Target, an HTH cro/C1-type domain-containing protein from Tetragenococcus: MSFEDKDFIIRQIKQLAEGIGQFLSLQSVKELIHYDNAEKDLVSDAEIEAILLMHSVRKIQQDNNLTDETVSEELGVNQDDLASLENAEKVPTPDELVSLRNFVNNV

Starting antibody Fv, heavy chain (HC) then light chain (LC): VH: EVQLVQSGAEVKKPGESLKISCRGSGYTFTDYSIGWVRQMPGKGLEWMGIILIGIDYTRYSPSFQGQVTISADKSINTAYLQWSSLKASDTAMYYCARLSYDILVLADYFDYWGQGTLVTVSS VL: DIQMTQSPSSLSASVGDRVTITCRASQSIDSALNWYQQKPGKTPKLLIYAASYLQSGVPSRFSGSGSGTDFTLTISSLQPEDFATYYCQQHYSSLRVSFGQGTKVEIK

Predicted starting complex, target first:
Amino acid sequence: MSFEDKDFIIRQIKQLAEGIGQFLSLQSVKELIHYDNAEKDLVSDAEIEAILLMHSVRKIQQDNNLTDETVSEELGVNQDDLASLENAEKVPTPDELVSLRNFVNNV
Amino acid sequence: EVQLVQSGAEVKKPGESLKISCRGSGYTFTDYSIGWVRQMPGKGLEWMGIILIGIDYTRYSPSFQGQVTISADKSINTAYLQWSSLKASDTAMYYCARLSYDILVLADYFDYWGQGTLVTVSS
Amino acid sequence: DIQMTQSPSSLSASVGDRVTITCRASQSIDSALNWYQQKPGKTPKLLIYAASYLQSGVPSRFSGSGSGTDFTLTISSLQPEDFATYYCQQHYSSLRVSFGQGTKVEIK
């Protein structure tokens, strides 16, 4: 499995999130992108969720003209970690996932 | 308030075509999925399929694949269920329902249902 | 496909009784199970989602439990308005939904 295969999976997840307009279960997302056992070694379940949540965070940020600093402060996650979560460069902690879910749910 | 309003009852003969509708209001129609559910007289609920409106993607139950067509018209916030050739066994109540997702508990469910469309197919 | 089997298919009970309905999945669905109520001539109504979370506006006498393959809906003290048919529904994938066959709760 190559770096290019991981980037392809990440792009598919982002394209799906852009088109759907609502959240779906993780299993539904996996079915829509034809994700199987081979891909889970490249992008984990937690990383997929973080990509989906960060897509919504960035849309909320853009729609409300929020600064990167404001988003980072409200989430309690520094800007470098947010960027890493968005691109599956960091496996999210449970606390980070809870913070992301709360942020998206409260808008 | 969220509403799903379905087209009226239909009485048809075997072999006829039919297209029934489900109009959504009170929410952004393209942001949600619409599922279709059949209930035969005196029987339980059967999932027929779902349409993800925003990407125009449809998934059917294996029992209904090739038997019906699910579609939508985004410009009038309406989903459709369609038969090219009705059978007497298609006599049933048909519901549309909106799929919602609760991000905090990671669960989806059908939160709003249409009032149902009774389809009667008799010789 | 994931098959859902409800038990019993019908039951008779009196007002005030504790009622328990079970639902079994053909494979593990974690906690991805919903319960719906349908009264005669009416549309289905969501009661419980994610096995145990009560939908807004649903009385607290309704509760759900279970995970994996075995799930339970409980009505702690049956009321006159609770006589209905109850359906479980798995949502392990939103793209592959299935319902149980239903459990009819009748007045004794």

The site centers on the target's Q22–S25 loop and its flanking helices, which supply I20 on one side and Q27, S28, E31 and L32 on the other. A further helical patch comprises L53, R101, N102, V104 and N105. At the start, CDR-H1 meets the loop, CDR-H2 and CDR-L3 share the flanking helices, and CDR-H3 reaches from the loop to the further patch.

Antibody residues always carry HC or LC and are numbered sequentially along each chain; unprefixed residues belong to the target. Every structure and binding outcome here comes from computation, not experiment. Each mutant is built on and compared with the reference, the best design up to that point.

The first mutant is HC D31T + HC L52Q + LC S93A. HC D31 rests against G21, HC L52 against L32, and LC S93 touches Q27 while hydrogen-bonding to E31. The combination is predicted to diminish binding sharply. No reliable bound arrangement emerges, so the new contacts are unknown. Removing the serine hydroxyl and placing an amide beside a leucine are both plausible costs.

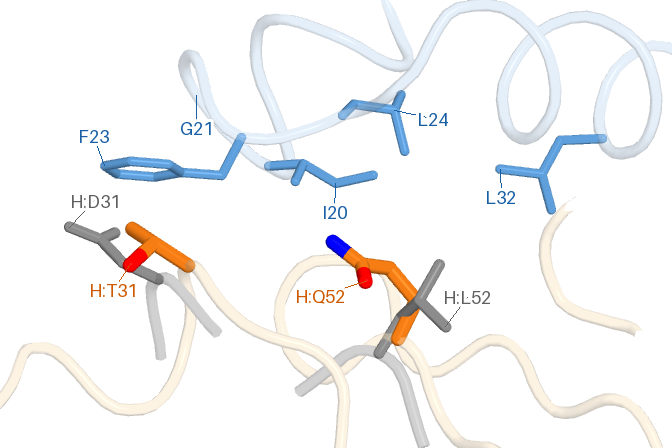
HC D31T and HC L52Q near I20, G21, F23, L24 and L32, with old side chains gray, new ones orange and target residues blue. Throughout, dashed lines are the polar contacts of just the one model drawn; the text counts only contacts that most of the models share.

In HC T30N + HC L104M + LC Y92F, the original HC T30 grazes I20, HC L104 lies across R101, N102 and N105, and LC Y92 leans on Q27. The swaps are predicted to be neutral. Methionine keeps the leucine's partners, the asparagine stays peripheral, and phenylalanine only brushes S25 and Q27. One flexible nonpolar side chain apparently substitutes for another at HC 104.

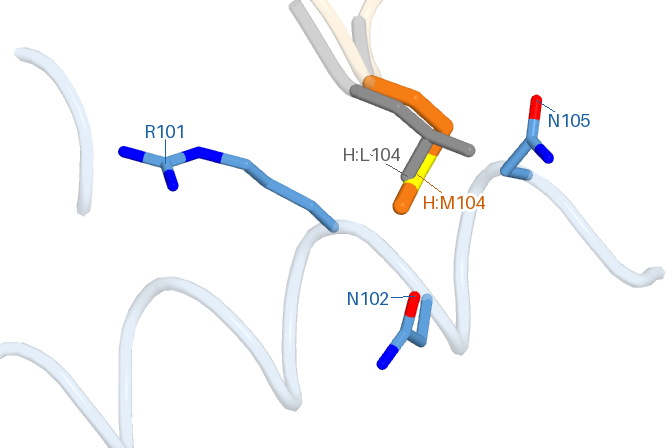
HC L104M beside R101, N102 and N105.

HC L52F + HC D108S + LC S93D alters the leucine on L32, an aspartate at the fringe of S25, and the serine that meets Q27 and E31. The modelled interface deteriorates severely, and the complex cannot be placed with confidence. A bulky ring at HC 52 or a carboxylate near acidic E31 could be responsible, but there are no contacts to settle the matter.

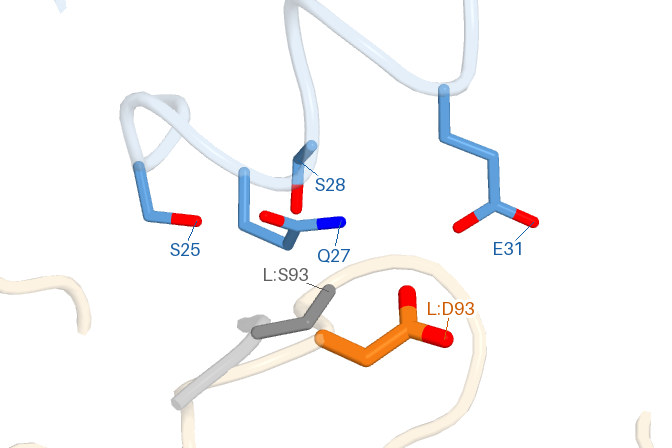
LC S93D with S25, Q27, S28 and E31.

HC L104N changes only the leucine covering R101, N102 and N105. It is predicted to be deleterious. Asparagine hydrogen-bonds to N105 but gives up the broader packing, and HC L106 loses touch with R101. Although these target residues are polar, their side chains include carbon surfaces, and covering them seems worth more than the new bond.

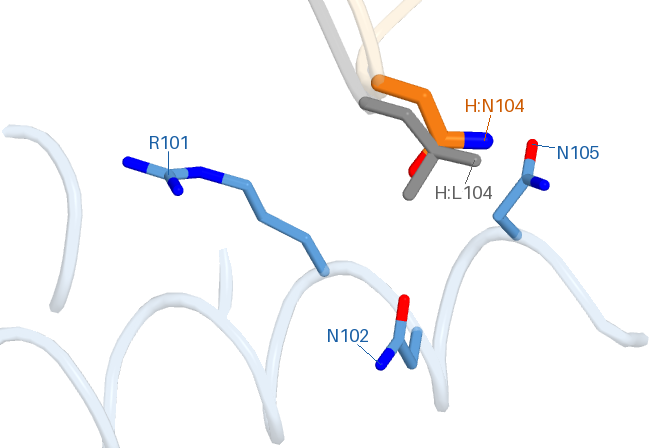
HC L104N next to R101, N102 and N105.

LC L95P replaces a leucine seated against S28 and L32. Predicted binding falls steeply. Proline touches S28 and E31 but not L32. Although HC I55 picks up L32 and HC D108 bonds to S25, heavy-chain contacts with G19, G21 and R101 disappear. Proline's short reach and constrained backbone probably alter how the whole antibody sits.

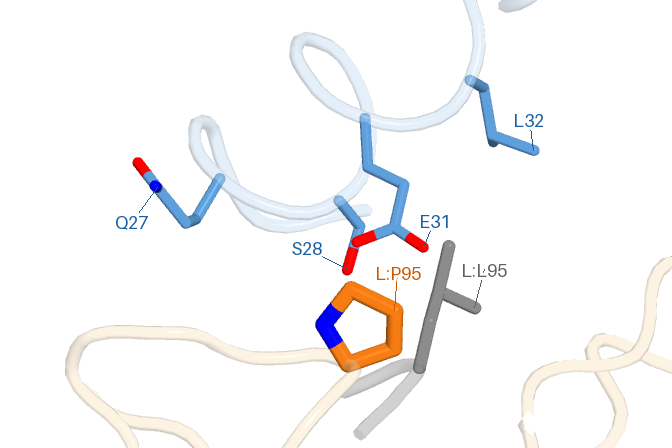
LC L95P among Q27, S28, E31 and L32.

Next comes HC T28S + HC L52I + HC L99D. HC T28 has no lasting target contact, HC L52 touches L32, and the backbone of HC L99 hydrogen-bonds to Q22. The modelled interface improves, and this mutant becomes the reference. Isoleucine reaches both L24 and L32, while the new serine and aspartate make no persistent contact. HC D108 gains a hydrogen bond to S25, whereas the HC R59 salt bridge to E31 and the LC L95 contact with S28 lapse. A branched side chain spanning two leucines is an attractive explanation, though no swap is isolated.

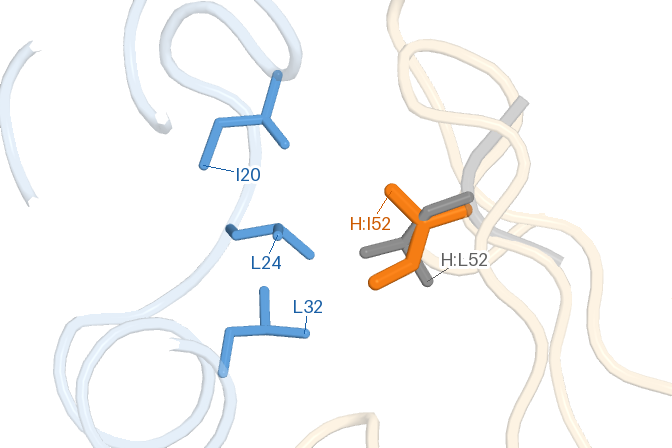
HC L52I with I20, L24 and L32.

HC D31L + HC I103G + LC L95Q acts on three regions. In the new reference, HC D31 touches F23, HC I103 nestles among L53, R101, V104 and N105, and LC L95 meets E31 and L32. The mutant is predicted to be strongly deleterious. Leucine retains F23, and glutamine touches S28 and L32 and bonds to the S28 backbone, but glycine merely skims R101 and N105. Uncovering the nonpolar L53 and V104 is a likely cost, perhaps compounded by polarity at LC 95.

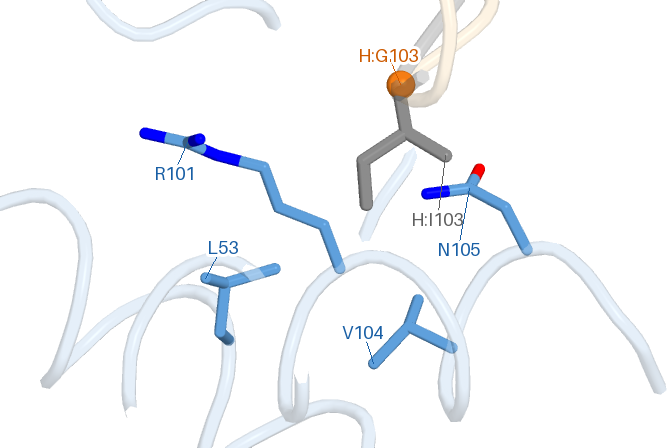
HC I103G facing L53, R101, V104 and N105.

With HC S33G + LC S93N + LC R96G, the residues replaced are a serine that brushes L24, the serine contacting Q27 and E31, and an arginine salt-bridged to E31. These swaps are predicted to diminish binding. Neither glycine holds a contact, and asparagine lies against Q27 and S28 without bonding to E31. HC R59 recovers its salt bridge, which apparently cannot make up for the light chain's lost hold on the glutamate.

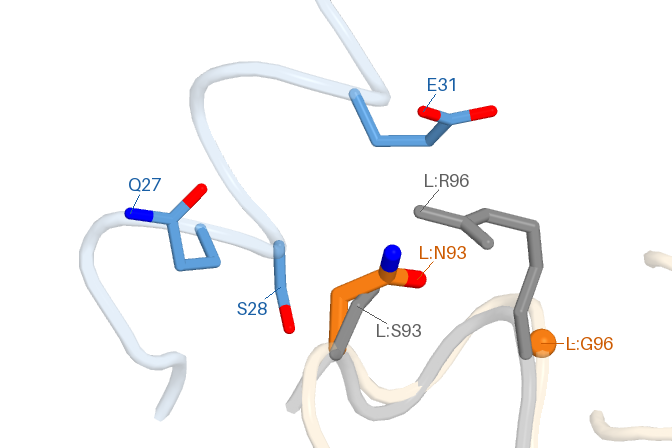
LC S93N and LC R96G near Q27, S28 and E31.

HC L106D exchanges a leucine that rests on R101. The swap is predicted to boost binding and is carried forward. Aspartate settles against S25 and hydrogen-bonds to the L26 backbone, while HC D108 adds packing and a backbone hydrogen bond at S25. No salt bridge to R101 appears. The benefit probably comes from the start of the target helix, where unpaired backbone NH groups typically welcome a carboxylate.

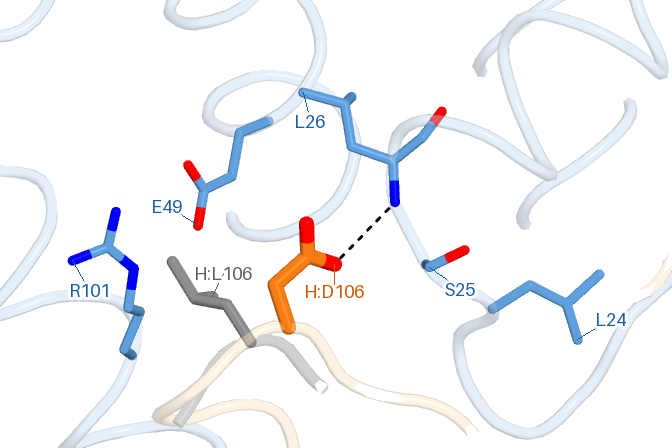
HC L106D with L24, S25, L26, E49 and R101.

In HC Y32D + HC I103W + LC S94P, the outgoing tyrosine touches Q22, the isoleucine meets F23, L53, V104 and N105, and the serine backbone bonds to S28. A large deterioration of the modelled interface follows. Aspartate makes no stable contact, proline touches S28 without the bond, and tryptophan lies against the target's L52, L53 and V104. The backbone bonds made by HC D106 and HC D108 also vanish. The large ring may displace CDR-H3, and proline has no NH to donate.

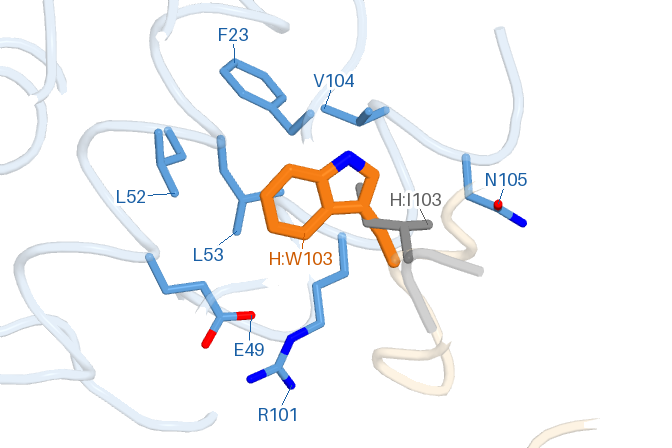
HC I103W amid target F23, E49, L52, L53, R101, V104 and N105.

HC G54Q + LC S93D + LC R96Y replaces a glycine at the edge of G19 along with the light-chain serine and arginine that bond to E31. Binding is predicted to drop markedly. Glutamine reaches I20, and aspartate touches Q27 and bonds to S28, but it also sits close to the like charge of E31, which tyrosine hardly contacts. New bonds to Q22 and S25 accompany lost packing at L32, N105 and S25. Trading attraction to E31 for repulsion is a likely contributor.

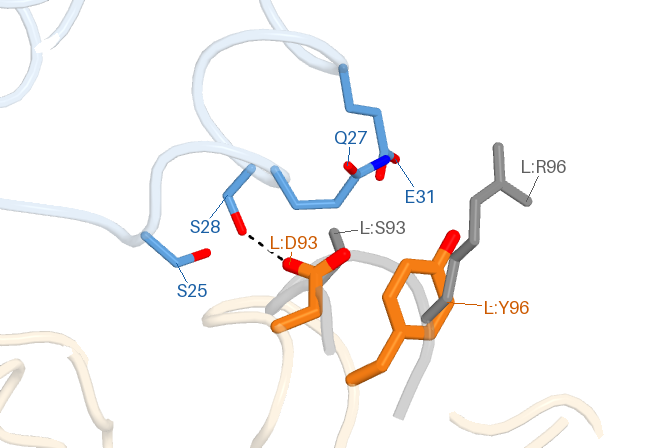
LC S93D and LC R96Y beside S25, Q27, S28 and E31.

For HC D31F + HC Y57W + HC Y101E, the starting points are HC D31 touching G21 and pairing backbones with Q22, HC Y57 on L32, and HC Y101 stretched along Q22–S25. The set is predicted to be deleterious. Phenylalanine moves to F23, tryptophan keeps L32, and HC I55 loses I20. Glutamate bonds to the L24 backbone but covers only F23 and L24, so the loop may miss the tyrosine's broad ring.

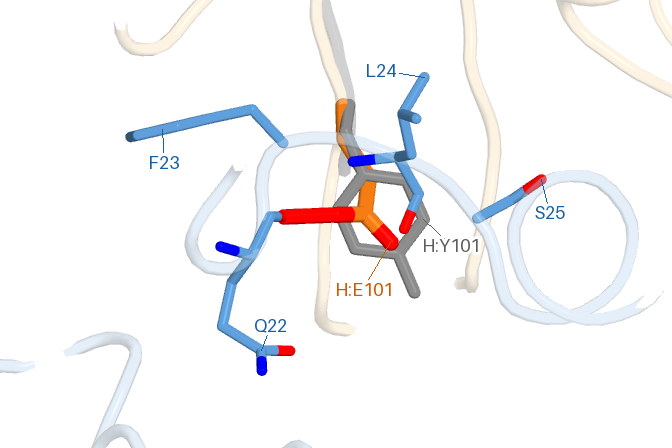
HC Y101E along Q22, F23, L24 and S25.

LC L95K tests the leucine against E31 and L32 on its own. The modelled interface deteriorates. Lysine keeps both partners and bonds to the E31 backbone, yet forms no salt bridge, and added contacts at L26 and S28 do not compensate. The contacts alone do not explain the decline, though partly burying an unpaired charge could.

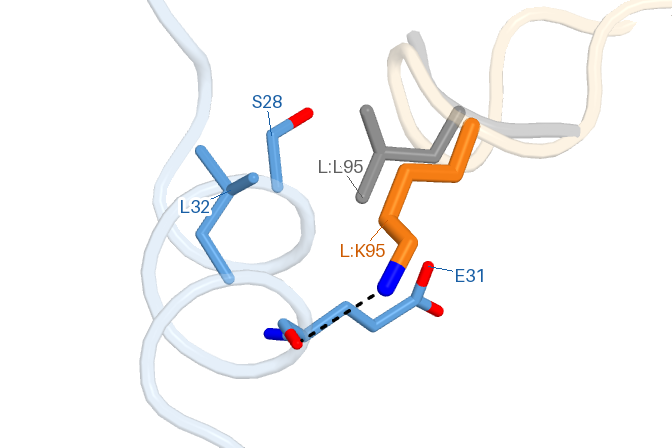
LC L95K against S28, E31 and L32.

HC D31F + HC I103V + LC S94T involves the aspartate at G21 and Q22, the isoleucine on F23, L53, V104 and N105, and the serine whose backbone bonds to S28. Predicted binding is essentially unchanged. Phenylalanine keeps G21, valine retains F23 and N105, and threonine preserves the backbone bond while touching L24 and S28. Modest changes of size seem tolerable at HC 103 and LC 94, although gains and losses could be cancelling.

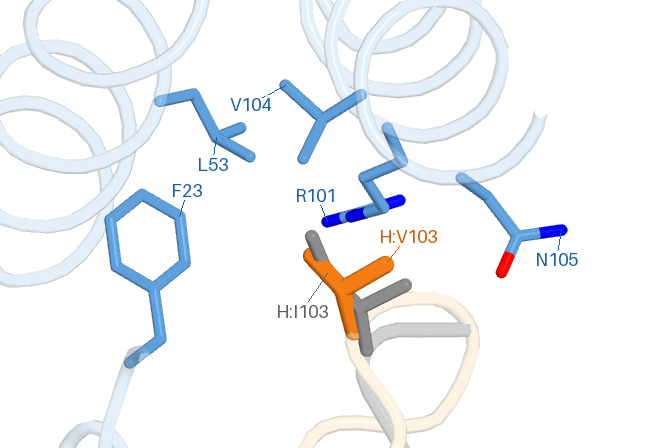
HC I103V with F23, L53, R101, V104 and N105.

HC I52L + HC L104Q + LC S93N changes residues that contact L32, the R101/N105 pair and E31, respectively. It is predicted to diminish binding. The restored leucine touches L24 instead of L32, asparagine bonds to S28 and E31, and HC D108 loses its packing on S25. Glutamine trades the leucine's packing for a hydrogen bond to N102. This echoes HC L104N and again suggests that an amide serves poorly there.

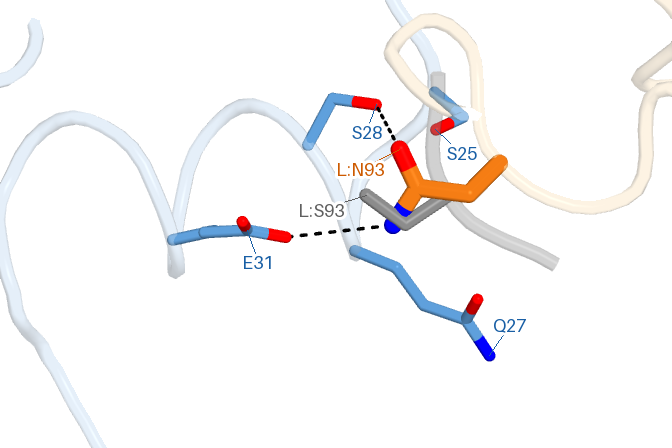
LC S93N near S25, Q27, S28 and E31.

HC Y57G removes an aromatic ring lying on L32. The deletion of this side chain is predicted to be neutral, and the reference stands. Glycine makes no lasting contact. The ring may be dispensable because HC I52 and LC L95 also cover L32.

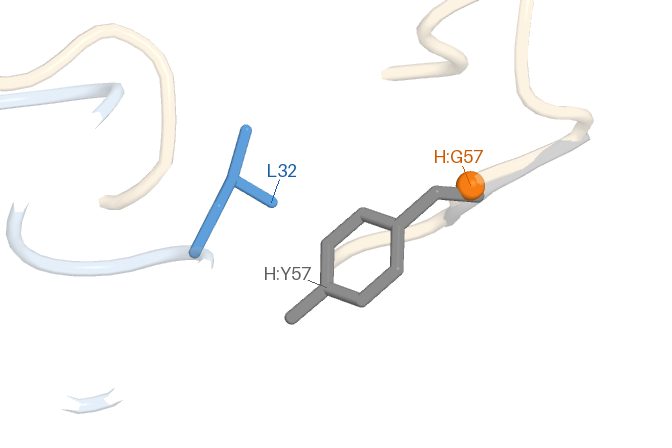
HC Y57G opposite L32.

LC L95P returns on the present reference, where the leucine touches E31 and L32. The modelled interface deteriorates greatly. Proline again contacts S28 and E31 while HC I55 takes up L32. This time HC I103 loses L53, and HC D106 lets go of S25 and L26. Such distant losses on both backgrounds suggest that LC L95 helps position the entire interface.

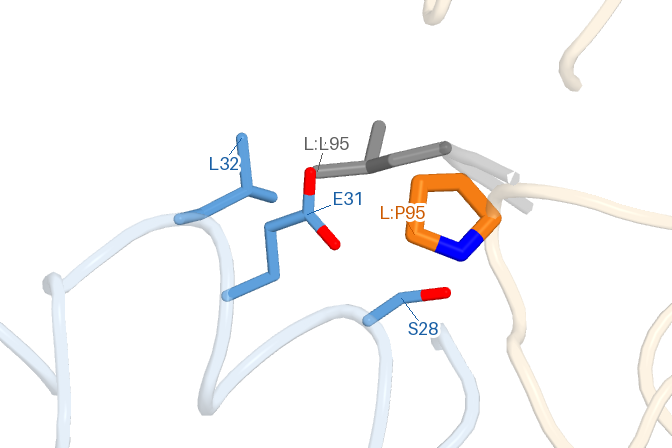
LC L95P with S28, E31 and L32.

HC I103V + HC L104I + HC D108N lies wholly in CDR-H3. HC I103 touches F23, L53, V104 and N105, HC L104 covers R101 and N105, and HC D108 rests on S25 and bonds to its side chain and backbone. The trio is predicted to be beneficial and becomes the reference. Valine contacts V104 and N105, isoleucine spans R101, N102 and N105, and asparagine bonds to the backbones of F23 and S25. Unlike a carboxylate, an amide can both donate and accept hydrogen bonds, which may suit this loop, but the credit cannot be divided among the swaps.

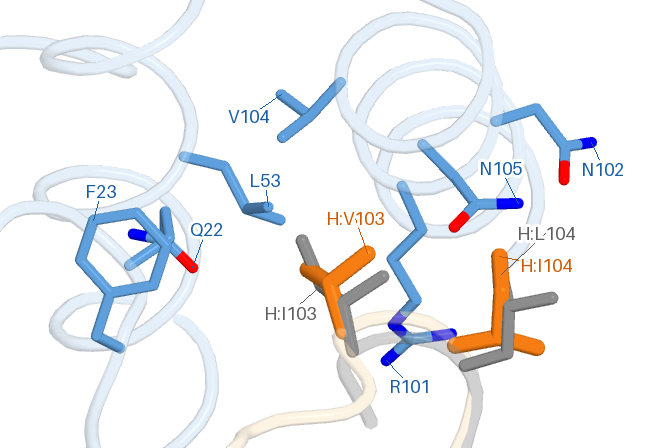
HC I103V and HC L104I among Q22, F23, L53, R101, N102, V104 and N105.

This mutant is the best overall, with a confidently modelled interface and predicted binding far better than the starting antibody's. It carries T28S + L52I + L99D + I103V + L104I + L106D + D108N, all on HC.

Final sequence: VH: EVQLVQSGAEVKKPGESLKISCRGSGYSFTDYSIGWVRQMPGKGLEWMGIIIIGIDYTRYSPSFQGQVTISADKSINTAYLQWSSLKASDTAMYYCARDSYDVIVDANYFDYWGQGTLVTVSS VL: DIQMTQSPSSLSASVGDRVTITCRASQSIDSALNWYQQKPGKTPKLLIYAASYLQSGVPSRFSGSGSGTDFTLTISSLQPEDFATYYCQQHYSSLRVSFGQGTKVEIK

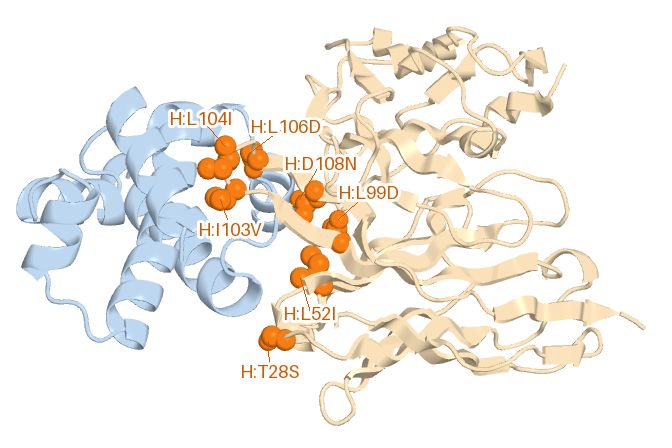
The final complex, with the target pale blue, the antibody pale orange and the side chains changed from the start as orange spheres.

Against this target, the predictions favor medium-sized nonpolar side chains on the helical surfaces: valine or isoleucine at HC 103, isoleucine, leucine or methionine at HC 104, isoleucine at HC 52, and leucine at LC 95. Around the loop and the start of the following helix, they favor short polar groups that bond to the target backbone, with aspartate at HC 106 and asparagine at HC 108, alongside the ring of HC Y101. E31 appears best served by LC S93 and positively charged LC R96, with LC 94 keeping its backbone bond to S28. HC Y57 is dispensable in the model.

The clearest things to avoid, shown by single swaps, are proline or lysine at LC 95 and asparagine at HC 104, while HC L106D is the clearest gain. Combined swaps also argue, less directly, against glycine or tryptophan at HC 103, proline at LC 94, an acid at LC 93 and loss of the LC 96 arginine.